Mutations in a minibinder modelled against a Flavobacteriales transcriptional regulator

The starting design was an 84-residue helical minibinder that laid its first, second and fourth helices against a mostly helical surface of a Flavobacteriales transcriptional regulator. All structures and binding outcomes described here were computed, not measured.

Target sequence (possibly one domain of the protein): MGFGERLKELRETKGISKTDLANKISLHYSQIGRYERNEANPSADMLKKLANELDVTTDYLMNGTTNDLADELINDKTLINQFKKIAQLSDENKKVVVSLIDAFIFKQETKQRLSI

Starting binder sequence: SRAAERRRGLRAIRELARETGLSPAEIVSGIIEFALRFLEDPGRSLEEILAEMRRTKQGRFAELKELLRDQYDHLREIYARARQ

Computed backbone of the complex, before any changes:
Amino acid sequence: MGFGERLKELRETKGISKTDLANKISLHYSQIGRYERNEANPSADMLKKLANELDVTTDYLMNGTTNDLADELINDKTLINQFKKIAQLSDENKKVVVSLIDAFIFKQETKQRLSI
Amino acid sequence: SRAAERRRGLRAIRELARETGLSPAEIVSGIIEFALRFLEDPGRSLEEILAEMRRTKQGRFAELKELLRDQYDHLREIYARARQ
């Protein structure tokens, strides 16, 4: 599920029309339609306003849950074949692979924190 | 919590994908392939591993190469620690 589909689902679940949402954030209703069809991307400021009105985080609105990304990765054919190879590794070597992935993720978090 | 840690990790991958133009699957697959090739022969140099991956991969290898180069020293440390 992408950004536009998530925006539409959230708005409809709260029972808010496109016109009502647009009025609350001082936007033309046609722009809400463009966002929901993935025909335009909101600015960072507009994304914050949308998330606030829909009572979600900007991260959720933009990226969804971790399950949505995990589902995308799990269905990747190359990753499936690689997981088969990992399954044949010793427990020691499996730990090396997992630890490298963890180190990669940790480095990205540290880099973002230091860029302030 | 573990859910918060998982969420932060997956967000980091999404953000890196936006910075590099790689898909999240390409990033994760590249890391795994790098580790698998290293484990086949841990005596190989970084440049030997990257050269082999270049021969078997298409497209966005340049962006992937730089990401993997940053992690090589950590991979060697992880591997050495696992042997102790």
């Amino acid at each position: 599920m992408g950004f536009g589909e998530r925006l539409k689902e959230l708005r409809e679940t709260k029972g808010i029309s496109k016109t009502d949402l647009a009025n609350k954030i001082s936007l033309h209703y046609s722009q809400i339609g463009r966002y929901e069809r993935n025909e335009a991307n909101p600015s960072a400021d507009m994304l914050k306003k949308l998330a606030n009105e829909l009572d979600v985080t900007t991260d959720y609105l933009m990226n969804g849950t971790t399950n949505d990304l995990a589902d995308e990765l799990i269905n990747d054919k190359t990753l499936i074949n690689q997981f088969k190879k990992i399954a044949q590794l010793s427990d020691e070597n499996k730990k090396v692979v997992v630890s490298l992935i963890d180190a990669f993720i940790f480095k990205q978090e540290t880099k973002q924190r230091l860029s302030i | 919590s573990r859910a918060a840690e998982r969420r932060r990790g997956l967000r980091a991958i999404r953000e890196l994908a936006r910075e590099t133009g790689l898909s999240p699957a390409e990033i994760v697959s590249g890391i795994i392939e790098f580790a698998l090739r290293f484990l086949e022969d841990p005596g190989r140099s970084l440049e030997e591993i990257l050269a082999e991956m270049r021969r078997t991969k298409q497209g966005r290898f340049a962006e992937l190469k730089e990401l993997l180069r940053d992690q090589y020293d950590h991979l060697r440390e992880i591997y050495a620690r696992a042997r102790q």

Binder helix 2 ran along target Leu79, Gln82 and Ile86, helix 4 covered target Val96 and Leu100, and helix 1 reached target Leu69 and Gln108. All three converged on target Phe104. Below, residues belong to the binder unless assigned to the target, and each variant was built on and compared with the running best.

1. With p.Tyr72Trp/p.Ile78Ala, the modelled interface improved. In helix 4, Ile78 had touched target Val96 and Ser99; alanine kept only the valine contact, while His74 gained hydrogen bonds to target Ser99 and Glu15 met target Gln112. The smaller side chain may have let the helix settle, although position 72, without lasting target contact, could also have contributed. Both mutations were carried forward.

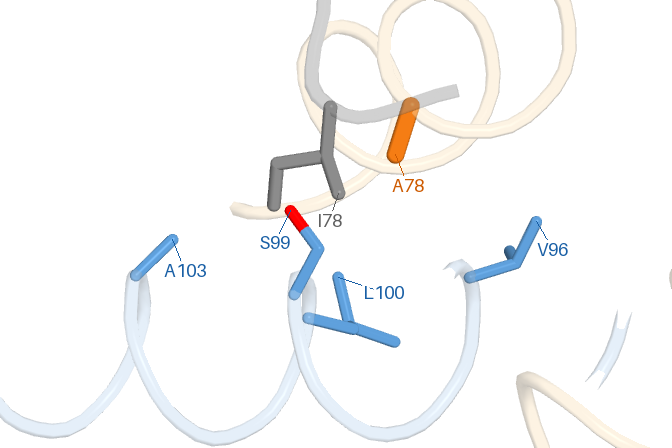
p.Ile78Ala with target Val96, Ser99, Leu100 and Ala103; close-ups show the old side chain in gray, the new in orange and target residues in blue. Here and below, any dashes link polar atoms that lie close in one sampled model; the description keeps to bonds found in a majority of the models.

2. The mutation p.Leu16Ala was computed to be favorable and was retained. Like leucine, alanine at this helix 1 position rested against target Phe104 and Gln108, while Arg14 left target Leu69. A methyl group apparently sufficed here, perhaps fitting more easily beside the aromatic ring.

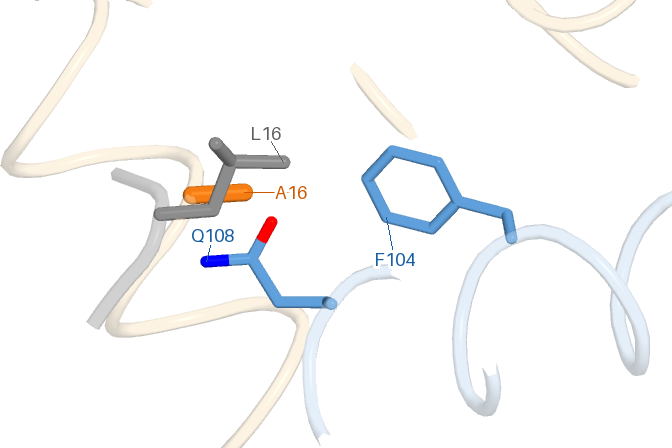
p.Leu16Ala beside target Phe104 and Gln108.

3. Predicted binding was reduced by p.Glu19Met/p.Ile32Val/p.Glu33Asp, which was not kept. In helix 1, uncharged Met19 lost the glutamate's hydrogen bond to target Gln108 and salt bridge to target Lys111. In helix 2, Val32 still met target Gln82 and Ile86, and position 33 remained peripheral. Either the lost polar contacts or the shorter helix 2 side chains could have been responsible.

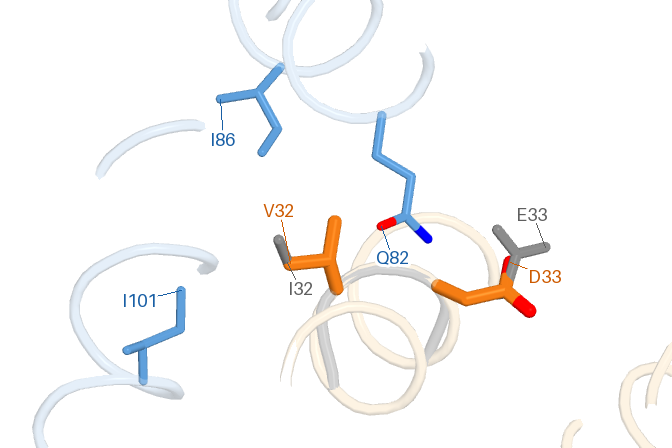
p.Ile32Val/p.Glu33Asp with target Gln82, Ile86 and Ile101, the old binder overlaid on the new pose.

4. The variant p.Glu19Asn/p.Glu33Gln ranked far lower and was discarded. Asn19 engaged neither target Gln108 nor target Lys111, while Gln33, like the glutamate, only grazed target Gln82. Despite gains elsewhere, Ala25 left target Asp76 and Leu67 left target Phe104. Each mutation removed a negative charge, and their effects could not be separated.

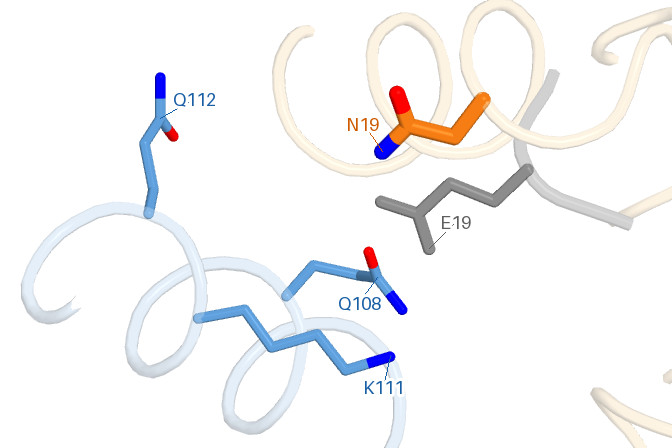
p.Glu19Asn near target Gln108, Lys111 and Gln112.

5. For p.Leu10Pro/p.Pro24Leu/p.Glu33Gln, the modelled interface deteriorated sharply, and the running best stood. Leu10 had lain against target Thr66, Leu69 and Ala70; proline lost that packing and, lacking a backbone amide hydrogen, may have disturbed helix 1. Leu24 kept target Leu69 and added target Leu73. Gln33 stayed marginal, but its recurrence in a steep decline made it a suspect too.

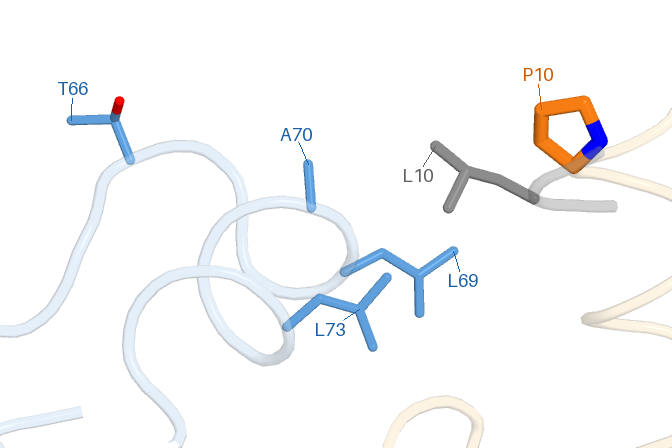
p.Leu10Pro with target Thr66, Leu69, Ala70 and Leu73.

6. The combination p.Arg18Tyr/p.Ser29Leu/p.Ile32Leu was computed to be unfavorable and was dropped. Position 18 exchanged a salt bridge with target Asp59 for packing against target Met62. Leu29 reached target Thr78 but lost the backbone hydrogen bond to target Gln82, and Leu32 moved from that glutamine to target Phe83. The added nonpolar contact may not have repaid the polar losses.

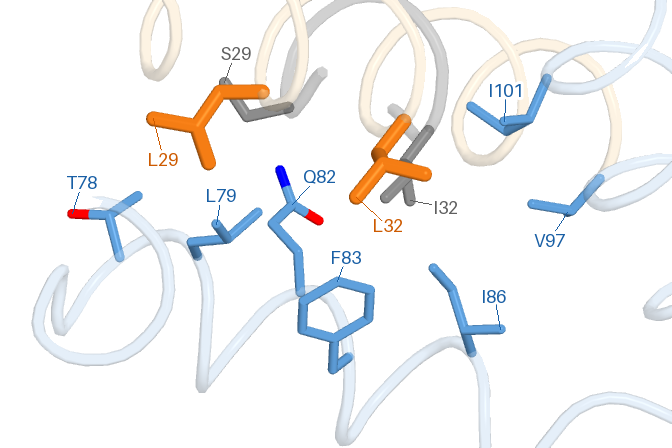
p.Ser29Leu/p.Ile32Leu among target residues including Thr78, Leu79, Gln82, Phe83 and Ile86.

7. With p.Arg7Leu/p.Leu36Met, predicted binding was reduced, so neither was adopted. Leu36 had spanned target Lys85 and Leu89, whereas methionine met only the lysine, suggesting that branched leucine filled this spot better. Position 7 made only glancing contact in either form, and Glu19 lost its hydrogen bond to target Gln108.

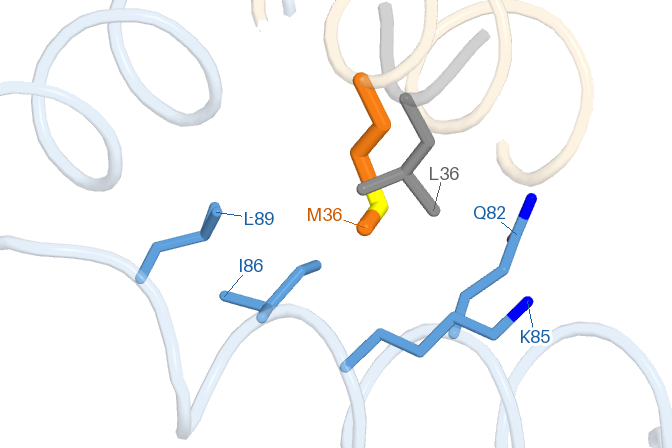
p.Leu36Met beside target Gln82, Lys85, Ile86 and Leu89.

8. The mutation p.Asp70Glu left predicted binding essentially unchanged and was not carried forward. The longer helix 4 side chain preserved the salt bridge to target Lys107 and added packing against it. That flexible lysine seemed to accommodate either acid.

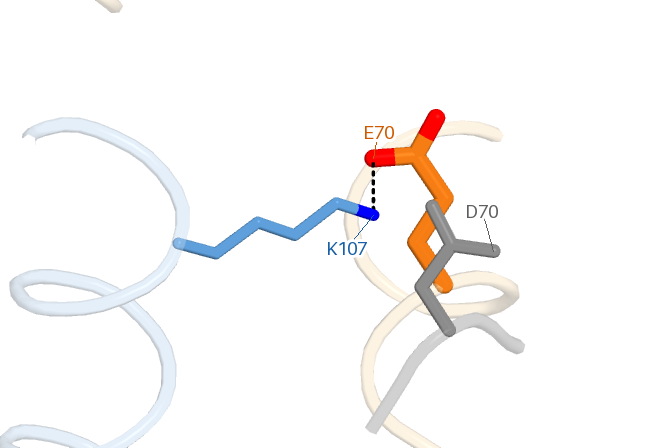
p.Asp70Glu opposite target Lys107.

9. The variant p.Arg2Pro/p.Ala25Ile/p.Ile31Leu ranked higher and became the running best. Early in helix 2, the larger Ile25 kept target Asp76 and also reached target Thr13. Leu31 stayed against target Ile101 and Phe104 but released target Leu100, and position 2 remained off the interface. Bridging separate target segments through Ile25 plausibly helped, although no mutation was tested alone.

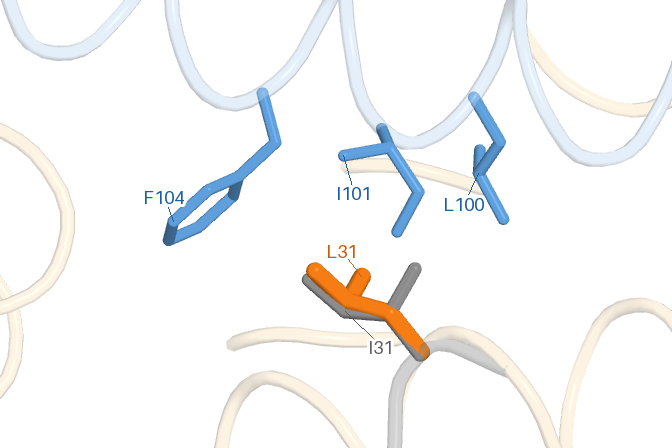
p.Ile31Leu with target Leu100, Ile101 and Phe104, the old binder overlaid on the new pose.

10. Introducing p.Ile25Ala/p.Gln71Asn/p.Ala82Leu was computed to be strongly unfavorable, and the variant was set aside. Ala25 gave up target Thr13 and only brushed target Asp76. In helix 4, the shorter Asn71 lost a hydrogen bond to the backbone of target Leu100 and contact with target Phe104, bonding instead to target Lys107. Position 82 moved from target Glu92 to target Lys95 and Val96. Reduced reach at 25 and 71 was a plausible cause.

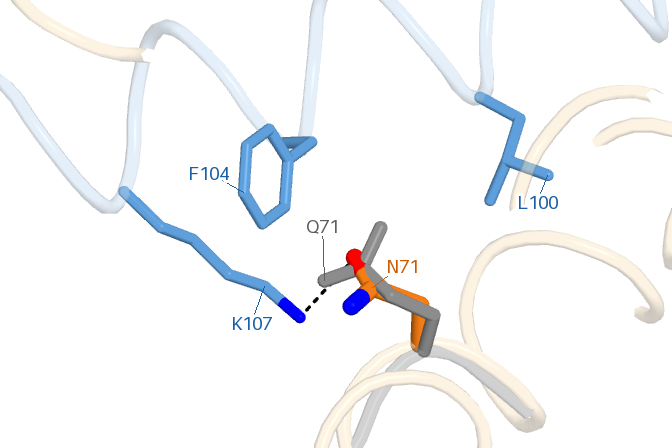
p.Gln71Asn with target Leu100, Phe104 and Lys107, the old binder overlaid on the new pose.

11. After p.Ile27Val/p.Ala35Leu/p.Arg83Tyr, the modelled interface deteriorated, and none was kept. Val27 scarcely reached target Phe104, position 35 switched from target Val97 to target Leu100, and Tyr83 lost the arginine's hydrogen bond to target Asn93. The binder also shifted on the target, possibly because leucine needed more room than alanine.

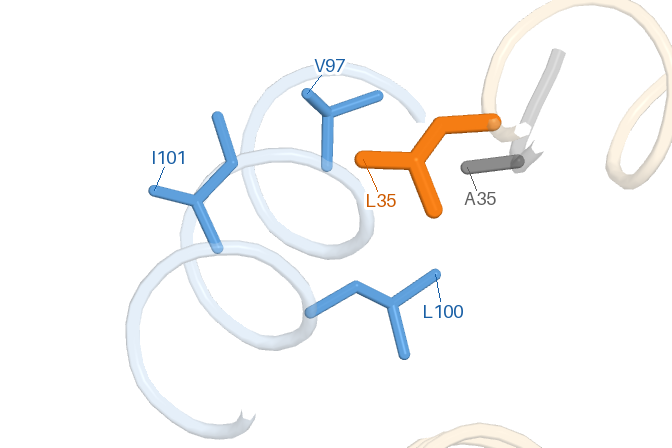
p.Ala35Leu with target Val97, Leu100 and Ile101, the old binder overlaid on the new pose.

12. For p.Glu15Gln/p.Glu19Asn/p.His74Tyr, predicted binding was about the same, leaving the running best in place. Gln15 released target Gln112, and Asn19 again lacked the bonds to target Gln108 and Lys111. Tyr74 replaced hydrogen bonding to target Ser99 with packing. Unless another mutation compensated, Glu19 was dispensable here, which cast doubt on blaming Asn19 alone for variant 4.

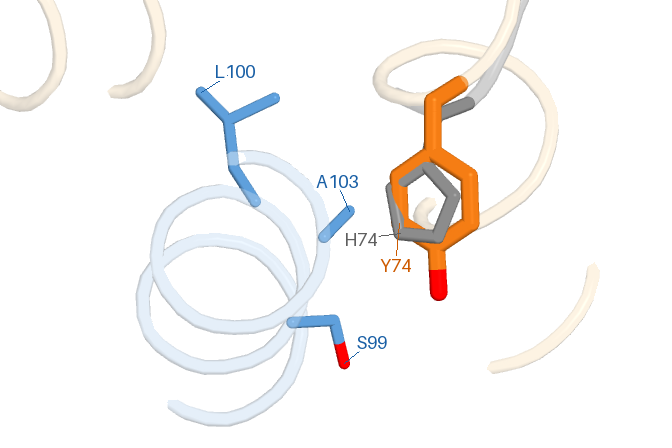
p.His74Tyr beside target Ser99, Leu100 and Ala103.

13. The variant p.Leu31Tyr/p.Phe34Trp/p.Tyr79Phe ranked far lower and was discarded. Tyr31 kept target Phe104 but traded target Ile101 for target Leu100. Trp34 made no lasting contact where phenylalanine had made little, and Phe79 loosened from target Val96. Ala35 also left target Val97, suggesting that the bulkier aromatic residues unseated helix 2.

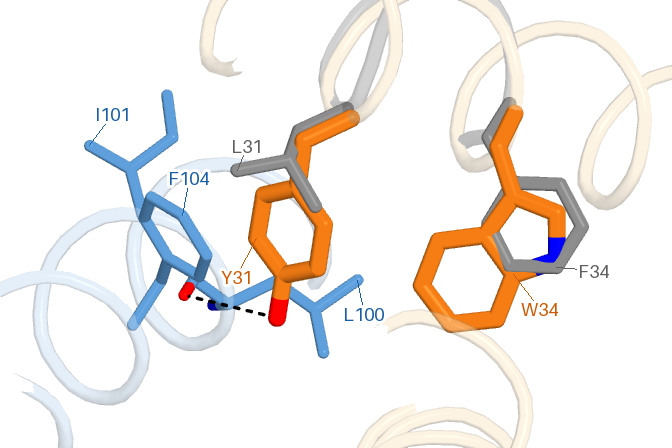
p.Leu31Tyr/p.Phe34Trp near target Leu100, Ile101 and Phe104.

14. With p.Leu31Ala/p.Arg60Glu, predicted binding was greatly reduced, and the running best held. Ala31 lost target Ile101 and only skimmed target Phe104, probably leaving this hydrophobic patch underfilled. Helix 1 also lost contacts with target Gln108 and Gln112. Loop position 60 lost only a faint contact with target Gly15, though its charge reversal may have mattered.

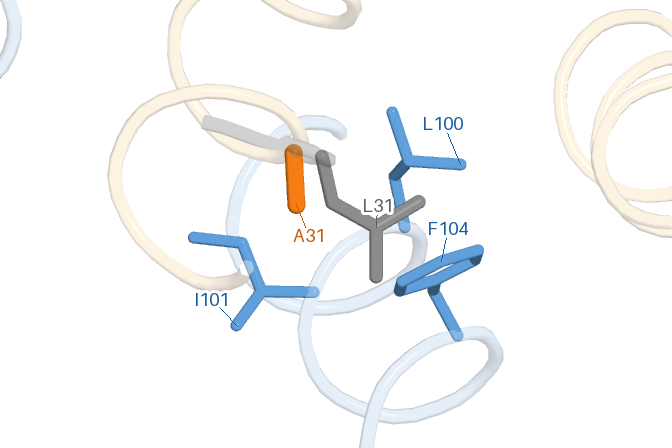
p.Leu31Ala with target Leu100, Ile101 and Phe104.

15. The combination p.Glu19Leu/p.Ser23Gln/p.Arg83Leu was computed to be unfavorable and was not adopted. In the loop before helix 2, Ser23 had nestled against target Thr13 and Lys14, hydrogen bonding to the threonine's backbone; glutamine, perhaps too long, did neither. The leucines could not replace the polar bonds from Glu19 to target Gln108 and Lys111 or from Arg83 to target Asn93.

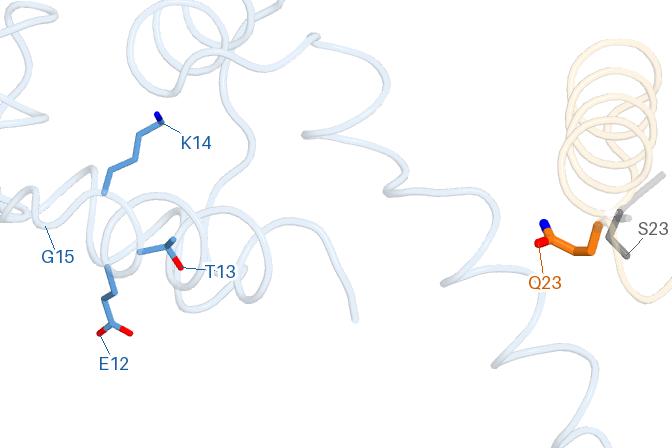
p.Ser23Gln near target Glu12, Thr13, Lys14 and Gly15.

16. Alone, p.His74Tyr left predicted binding effectively unchanged and was not retained. Both rings lay against target Leu100 and Ala103, and tyrosine's packing against target Ser99 apparently offset the lost hydrogen bonds. This argued against Tyr74 having masked a large penalty in variant 12.

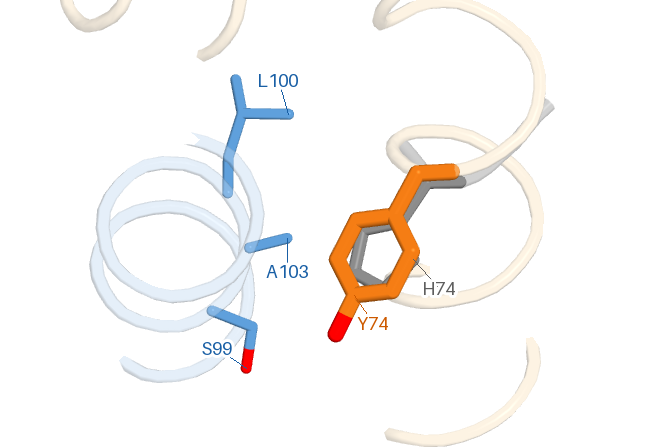
p.His74Tyr with target Ser99, Leu100 and Ala103.

The overall best was variant 9, which carried p.Arg2Pro/p.Leu16Ala/p.Ala25Ile/p.Ile31Leu/p.Tyr72Trp/p.Ile78Ala. It ranked far higher than the starting design, and its interface was predicted with confidence.

Final binder sequence: SPAAERRRGLRAIREAARETGLSPIEIVSGLIEFALRFLEDPGRSLEEILAEMRRTKQGRFAELKELLRDQWDHLREAYARARQ

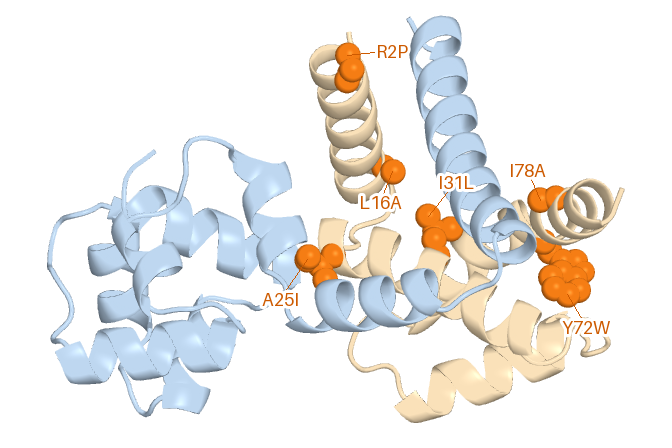
The final complex, with the target in pale blue, the binder in pale orange and side chains differing from the start as orange spheres.

The predictions favored a closely fitted aliphatic face on helix 2: Ile25 against target Thr13 and Asp76, Ile27 and Leu31 around target Phe104, Ile32 against target Ile86, and Leu36 against target Lys85 and Leu89. They favored alanine at 16, 35 and 78, facing target Phe104, Val97 and Val96, respectively; only the preference at 16 was isolated.

Around this core, the preferred models kept Leu10 against target Leu69 and hydrogen bonds from Ser23, Gln71 and Arg83 to target Thr13, Leu100 and Asn93, respectively. Position 70 accepted either acid, position 74 accepted histidine or tyrosine, and Glu19 was not clearly required. On the evidence of combined mutations, the predictions disfavored proline at 10, alanine or tyrosine at 31, added bulk at 35, a shorter amide at 71, and replacement of Glu33, although contacts did not explain the last.